Engineer: The target is bacterial large ribosomal subunit protein uL24.

Target sequence: MQVAVGQDGYSQGYVPKKGDTVLVRAGKDKGKSGTVTRVYPDLNKVEVDGINVVKRHLKPSQSNPKGGIVEANAPIDVSNVGLLNPDDKDRSSRVGYQYKDGDKVRVYRQADNKEVKSE

Starting binder: MKLEEKKRLAKILLERFKREGSIRNAAAFFKLLSSFLNAGGDDEDYRELFEEFLVYYDEYKAQQ

Here is the predicted structure of the unmutated complex.
Amino acid sequence: MQVAVGQDGYSQGYVPKKGDTVLVRAGKDKGKSGTVTRVYPDLNKVEVDGINVVKRHLKPSQSNPKGGIVEANAPIDVSNVGLLNPDDKDRSSRVGYQYKDGDKVRVYRQADNKEVKSE
Amino acid sequence: MKLEEKKRLAKILLERFKREGSIRNAAAFFKLLSSFLNAGGDDEDYRELFEEFLVYYDEYKAQQ
């Protein structure tokens, strides 16, 4: 059975966490990677540094006399990203779990169960 | 749908979300705003609406 993304949000697919390095798998930024900066779980969206960039022109003011262009990452659908495989930068890895010193930790299922250290 | 109509409808959905706070209105707003951006909508228009949305969304989430 194919994985049903978002069936209950926590048992069937990748749920991004802030600090994860993810690979974009679809859309205009396909093939790019970046660090998750914010997650919107109830909207199935994620912000990723350097991905889906939009610009805003800040007008000069007394408190910000230079003004300038500010960039932000517009959210993208979580279905379009996967946890970046540390051993193959062109592929994502599924998340697995193991116990280490009594603590449940995330592991890269497609990278020999290496621990995910996304802090 | 034309870009100006997408923007107008997004503003309507934003006002509805501000009033009612339903996640369904938030999802509809976000879908329409994403469609606006993908159709070539102006970045400044996107940012203004999105940033206003986030203020109310953050309040909504804090109360959940």
């Amino acid at each position: 059975m194919q994985v049903a993304v978002g069936q209950d949000g926590y048992s069937q697919g990748y749920v991004p966490k802030k600090g994860d390095t993810v690979l974009v798998r679809a859309g205009k930024d396909k093939g790019k990677s970046g660090t998750v900066t914010r997650v919107y779980p109830d909207l199935n969206k994620v912000e990723v540094d350097g991905i889906n960039v939009v610009k805003r022109h800040l007008k000069p003011s007394q408190s910000n006399p230079k003004g300038g262009i500010v960039e932000a990452n517009a959210p993208i659908d979580v279905s379009n990203v996967g946890l970046l495989n540390p051993d193959d930068k062109d592929r994502s890895s599924r998340v697995g779990y193991q116990y280490k010193d009594g603590d449940k930790v995330r592991v890269y299922r497609q990278a020999d169960n290496k621990e995910v250290k996304s802090e | 749908m034309k870009l100006e109509e997408k923007k107008r409808l997004a503003k309507i959905l934003l006002e509805r979300f501000k009033r009612e706070g339903s996640i369904r209105n938030a999802a509809a707003f976000f879908k329409l705003l994403s469609s606006f951006l993908n159709a070539g909508g102006d970045d400044e228009d996107y940012r203004e609406l999105f940033e206003e949305f986030l203020v109310y969304y953050d309040e909504y989430k804090a109360q959940q």

All structures and binding outcomes here are computed predictions, not measurements. What do F50T and E51K do in the binder's third helix?

Analyst: They make a far poorer predicted binder, with no reliable pose. Binder Phe50 rests on the target's loop residue Pro75, and Glu51 pairs with target Arg56. Threonine offers less nonpolar surface and lysine reverses the charge, so either could be responsible.

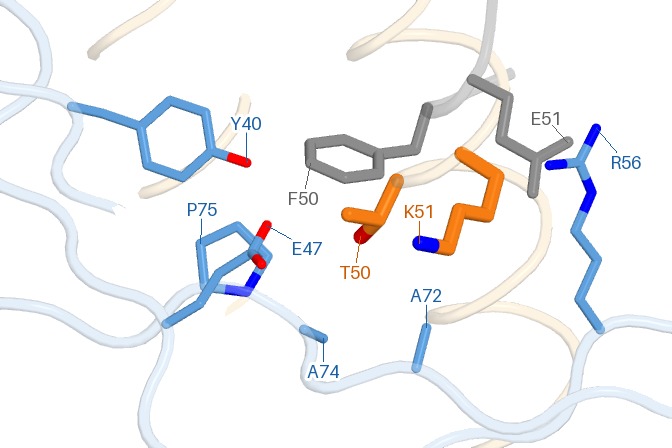
F50T and E51K near target Arg56 and Pro75, with old side chains gray, new ones orange and target residues blue. Each close-up shows one of several predicted models, with close polar atoms joined by dashes; only those that persist from model to model count as bonds in the text.

Engineer: What about I23K in the second helix, with R47D and Y57M in the third?

Analyst: The modelled interaction gets much weaker, and the placement is uncertain. In the parent sequence, Ile23 and Tyr57 cover target Asp42 and Leu43, while Arg47 lies against target Val54, Arg56 and Ala72. Both patches change together, so no single mutation takes the blame.

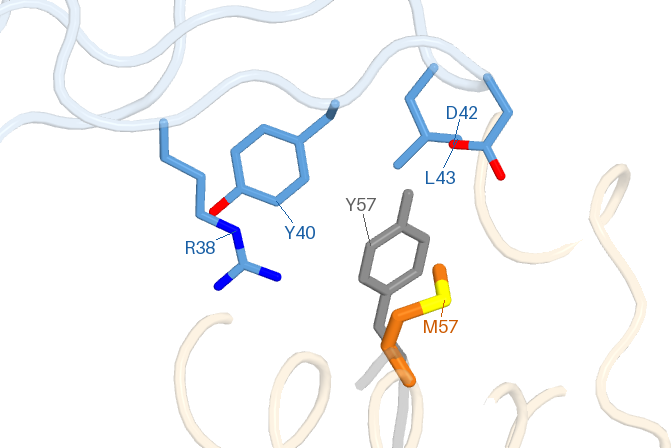
Y57M laid onto the parent's pose, near target Tyr40, Asp42 and Leu43.

Engineer: And R47Y with L54W?

Analyst: This mutant is a poorer predicted binder. Aromatic rings replace Arg47, beside target Val54 and Arg56, and Leu54, against target Tyr40. They may fit awkwardly, but there is no dependable pose to confirm that.

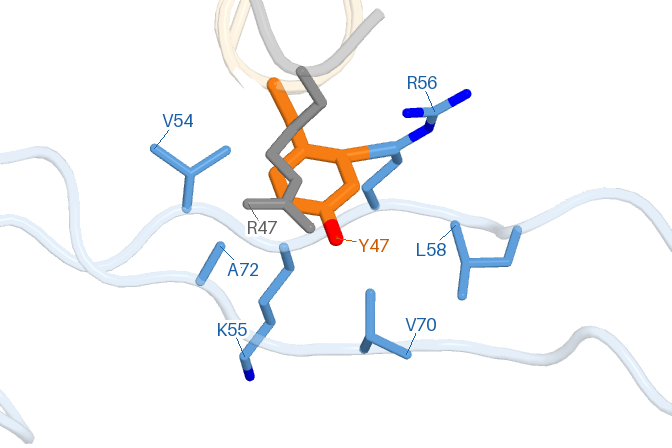
R47Y beside target Val54, Arg56 and Ala72.

Engineer: How do A26L and Y57W fare?

Analyst: Predicted binding weakens sharply, with no settled pose. Binder Ala26 only grazes target Leu43, which Tyr57 also contacts while hydrogen bonding to target Asp42. Enlarging both may crowd this patch, and tryptophan lacks tyrosine's hydroxyl.

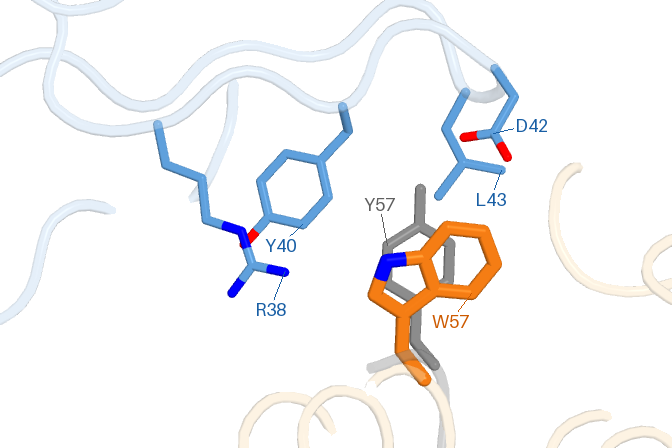
Y57W laid onto the parent's pose, near target Tyr40, Asp42 and Leu43.

Engineer: What happens with K31N and E48D?

Analyst: The modelled interaction gets stronger, and this becomes the parent sequence. Binder Glu48 hardly reaches target Arg56, whereas the shorter Asp48 forms a salt bridge with it. Asn31 brushes target Lys45, where Lys31 has no lasting contact. The bridge may help, as may removing a positive charge near a lysine.

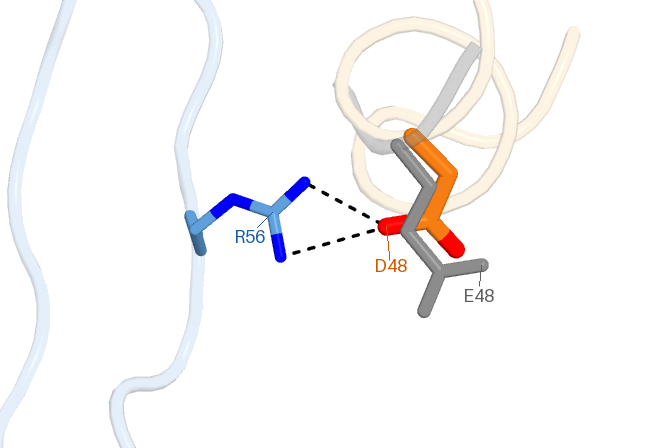
E48D beside target Arg56.

Engineer: From that parent, what about D43E, E44S and D58T?

Analyst: The result is a much poorer predicted binder that cannot be placed reliably. Binder Asp43 and Glu44 hydrogen bond to the target backbone at Lys55 and His57, and Asp58 pairs with target Arg38. Such bonds depend on reach and geometry, so even lengthening an acid could disturb them.

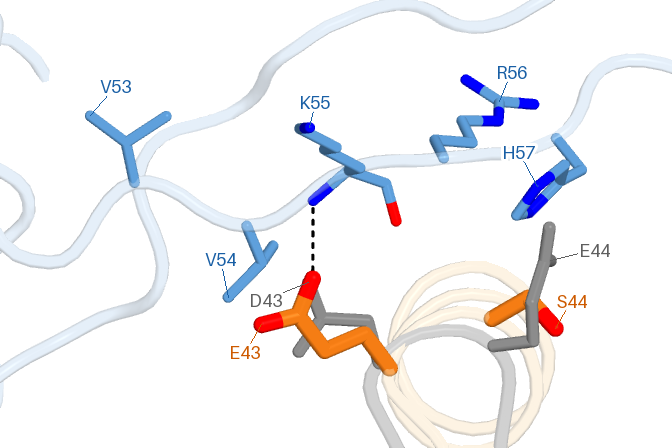
D43E and E44S along target Val54, Lys55, Arg56 and His57.

Engineer: And E44R with Y46N?

Analyst: The modelled interaction is far weaker, leaving the pose unresolved. Arginine puts a positive charge where Glu44 meets target Arg56 and His57, and asparagine removes the Tyr46 ring from target Val54 and Ala74. Repulsion and lost packing are both plausible.

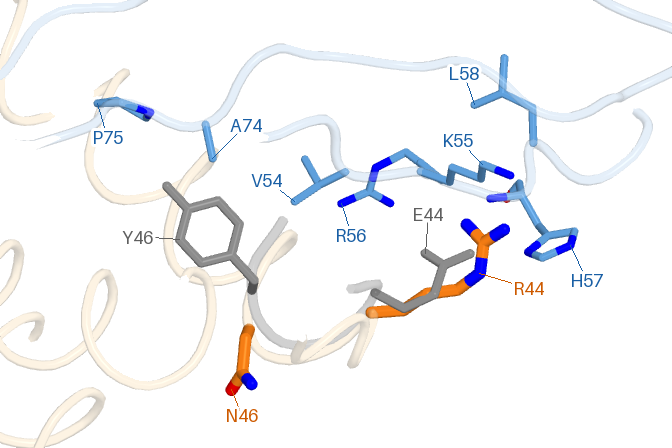
E44R and Y46N laid onto the parent's pose, near target Val54, Arg56, His57 and Ala74.

Engineer: What do A26K, L37W and D43Q give?

Analyst: A far poorer predicted binder, without a trustworthy pose. Binder Leu37 and Asp43 both touch target Val54. Tryptophan may be too bulky there, glutamine may disrupt the bond to target Lys55, and Lys26 brings charge near the target's nonpolar Leu43.

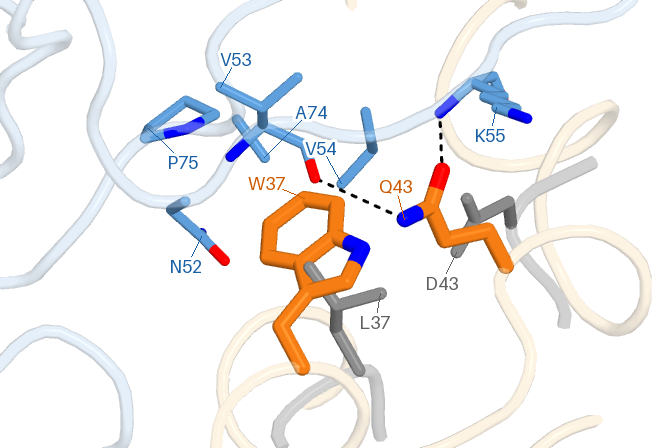
D43Q and L37W near target Val54, Lys55 and Ala74.

Engineer: How about D43F, R47W and L54E?

Analyst: Predicted binding gets weaker. Trp47 spreads across the target strands from Val54 to Arg56 and Val70 to Ala72. However, Phe43 gives up the bond to target Lys55 and settles on target Val54 and Ala74, which binder Tyr46 leaves. Glu54 hydrogen bonds to target Tyr40 but sits near the like charge of target Glu47. The added packing apparently fails to cover these costs.

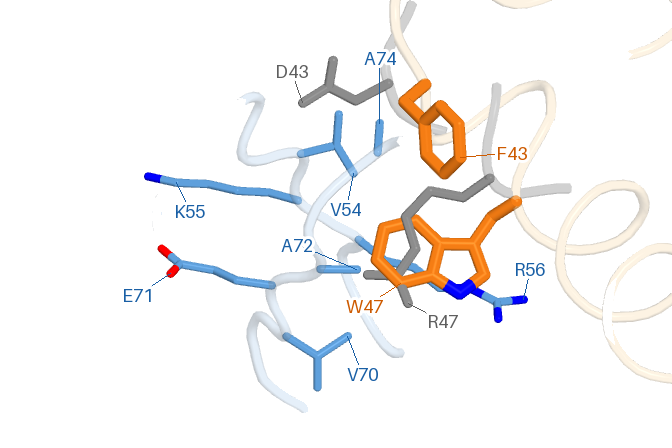
R47W and D43F near target Val54, Arg56, Val70 and Ala74.

Engineer: What about F30G and F53L?

Analyst: They weaken the modelled interaction greatly. From the second helix, Phe30 contacts target Tyr40, Leu43, Lys45 and Pro75, while glycine merely skims Lys45. Leu53 does pack against target Leu43, but binder Leu37 leaves target Val54 and Asp43 loses its bond to the target backbone. Glycine may leave a cavity and loosen the helix.

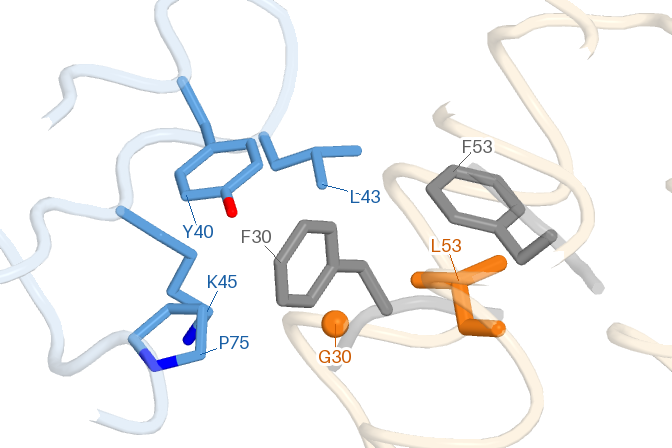
F30G and F53L near target Tyr40, Leu43, Lys45 and Pro75.

Engineer: And R47I with Y57K?

Analyst: That is a much poorer predicted binder. Ile47 keeps the packing along target Val54 to Arg56, but not arginine's hydrogen bonds. Lys57 loses the ring's contact with target Tyr40 and pairs with target Asp42, while binder Lys61 loses that same partner. The new salt bridge may therefore add little.

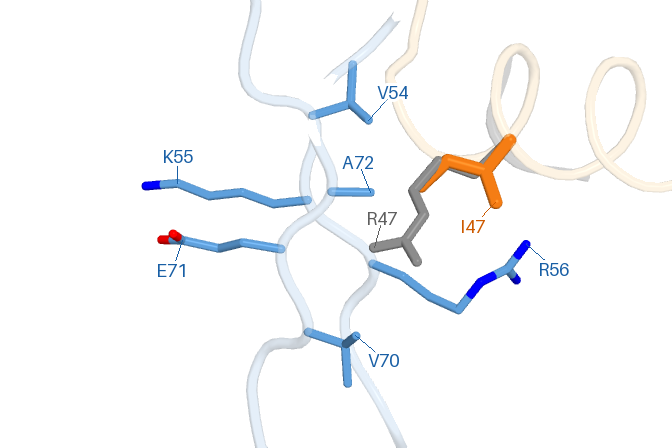
R47I beside target Val54, Lys55, Arg56 and Val70.

Engineer: What comes of F30I, N31Q and R47D?

Analyst: A better predicted binder, which becomes the parent sequence. Arg47 sits close to target Arg56, and Asp47 turns that like-charge pairing into a salt bridge. Ile30 retains target Leu43 and Lys45, Gln31 makes no steady contact, and Glu44 loses its hydrogen bonds to target His57. Charge matching is a likely benefit, although R47D also appears in the much weaker mutant with I23K and Y57M, so its companions matter.

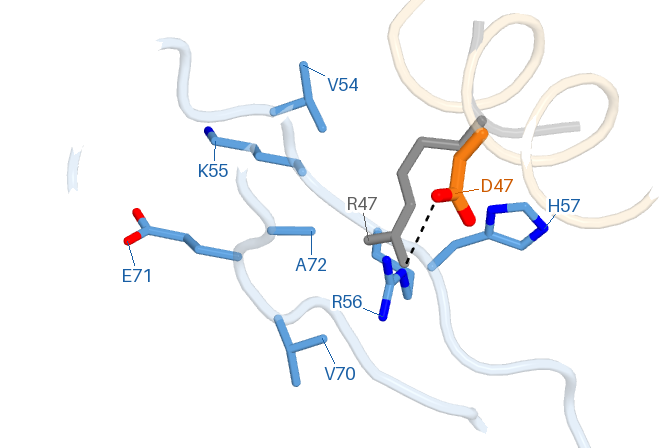
R47D near target Val54, Arg56 and His57.

Engineer: On that background, what do L37M, F50I and E51R do?

Analyst: The modelled interaction becomes far weaker, with no clear pose. The mutations alter the packing on target Val54 and Pro75 and replace an acidic partner of target Arg56 with a positive charge. As before, binder Phe50 and Glu51 change together, so their roles cannot be separated.

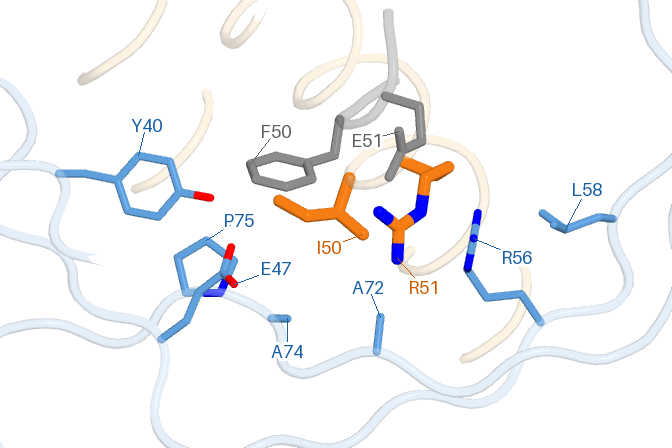
F50I and E51R near target Arg56 and Pro75.

Engineer: How does I30L with E44G compare?

Analyst: Predicted binding is much weaker. Leu30 touches target Leu43 and Lys45 just as Ile30 does, while Gly44 nearly loses contact with target His57. These small contact changes do not explain so large a drop, though glycine may destabilize the third helix.

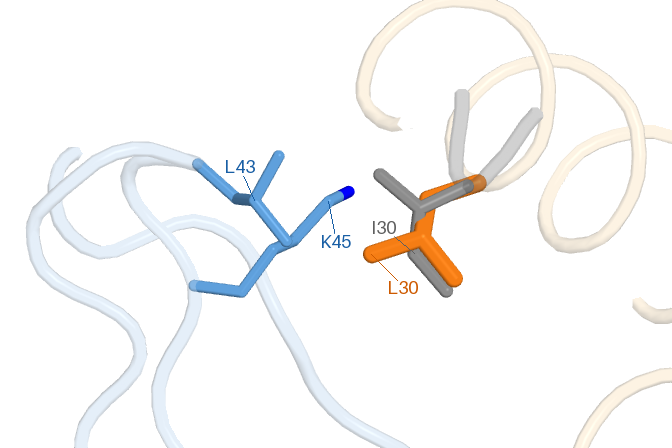
I30L beside target Leu43 and Lys45.

Engineer: And Y57V with D58Y?

Analyst: This pair gives a far poorer predicted binder of uncertain placement. Valine probably cannot span target Tyr40, Asp42 and Leu43 as Tyr57 does, and Tyr58 lacks the charge that pairs Asp58 with target Arg38.

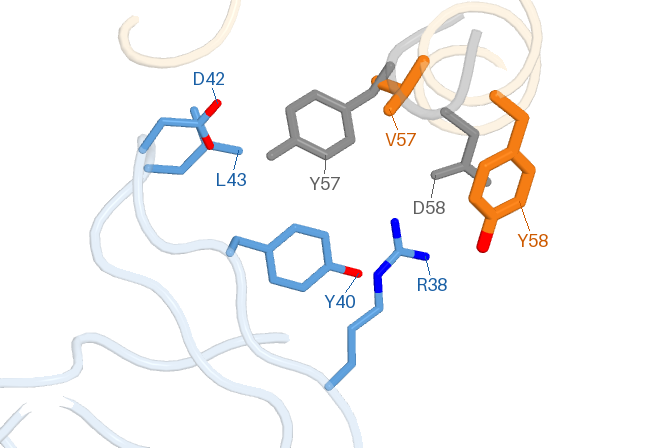
Y57V and D58Y laid onto the parent's pose, near target Arg38, Tyr40, Asp42 and Leu43.

Engineer: What about A27L and L37M, both in the second helix?

Analyst: The modelled interaction weakens a great deal, and the binder shifts. Leu27 presses on target Leu43, which alanine scarcely touches, and Met37 contacts target Ala74 instead of Val54. Binder Asp43 and Tyr46 also leave Val54, and the bond to the target's Lys55 backbone goes. Either new side chain could be pushing the binder off that strand.

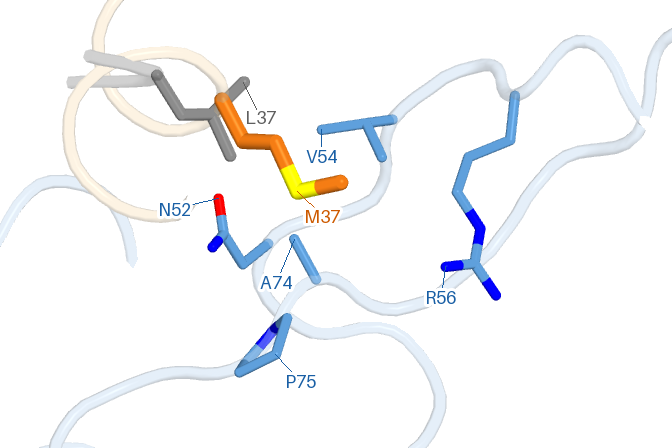
L37M near target Val54 and Ala74.

Engineer: What do E44Y and Y57E do?

Analyst: They produce a much poorer predicted binder, lacking a reliable pose. Tyr44 puts a bulky ring where glutamate meets target His57. Glu57 replaces the ring on target Tyr40 and Leu43 with an acid that target Asp42 may repel.

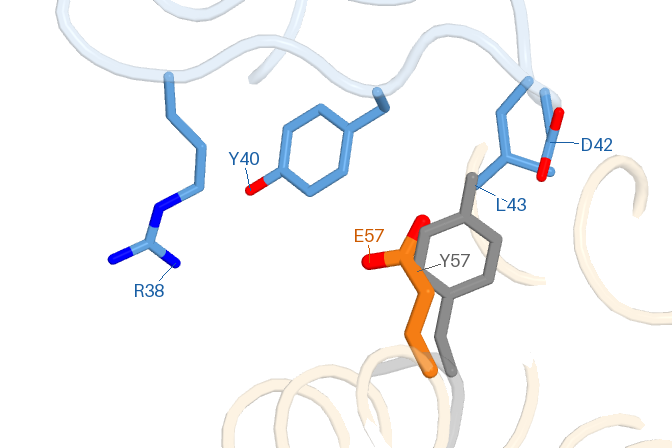
Y57E near target Tyr40, Asp42 and Leu43.

Engineer: And I30M with D47M?

Analyst: The modelled interaction gets stronger, and both mutations are kept. Met47 trades aspartate's salt bridge for packing along target Val54, Lys55 and Arg56. Binder Asp48 now pairs with Arg56, and Glu44 regains its bond to the backbone of target His57. Met30 touches target Leu43, Lys45 and Pro75 only lightly. Flexible methionine at 47 may cover the strand while neighbouring acids satisfy the charge, but neither mutation is tested alone.

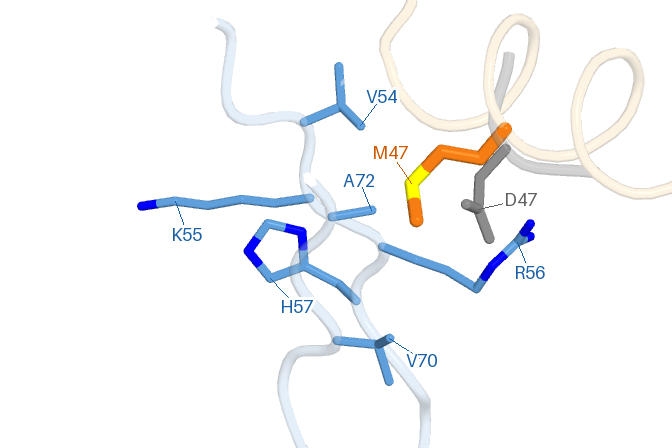
D47M beside target Val54, Lys55, Arg56 and His57.

Engineer: Which sequence is best overall?

Analyst: That last mutant, a far better predicted binder than the start, with a confidently modelled interface. Relative to the start, it carries F30M, K31Q, R47M and E48D.

Final binder: MKLEEKKRLAKILLERFKREGSIRNAAAFMQLLSSFLNAGGDDEDYMDLFEEFLVYYDEYKAQQ

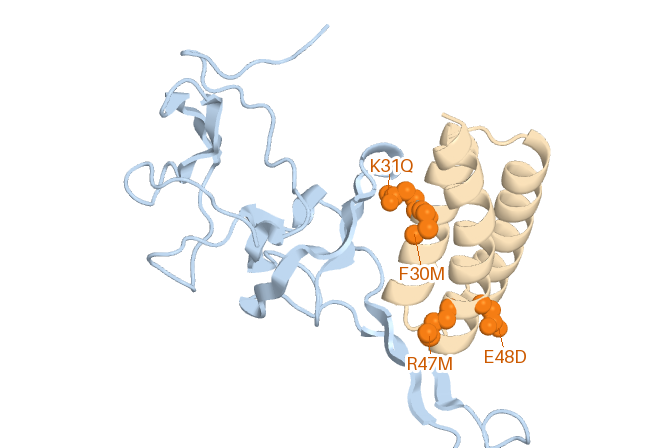
The whole final complex, with the target pale blue, the binder pale orange and side chains that differ from the start as orange spheres.

Engineer: What does this target want from a binder?

Analyst: Every mutant combines mutations, so the preferences at single positions are inferences. The predictions favor a third helix that matches the target's basic strand with acids: Asp48 and Glu51 for target Arg56, and Asp43 and Glu44 for the backbone of target Lys55 and His57. Among these acids, position 47 does best with methionine, and aspartate can also serve.

They also favor nonpolar cover, with binder Leu37 and Tyr46 on target Val54, Phe50 on target Pro75, and Phe53, Leu54 and Tyr57 over target Tyr40 and Leu43. Around that patch, binder Asp58 pairs with target Arg38, Ser34 bonds to target Lys45, and Lys61 and Ile23 meet target Asp42. Binder position 30 accepts phenylalanine, isoleucine or methionine.

The predictions argue against positive charges near target Arg56, glycine in the contacting helices, larger side chains at binder positions 26, 27 and 37, and replacing the rings of Tyr46, Phe50 or Tyr57.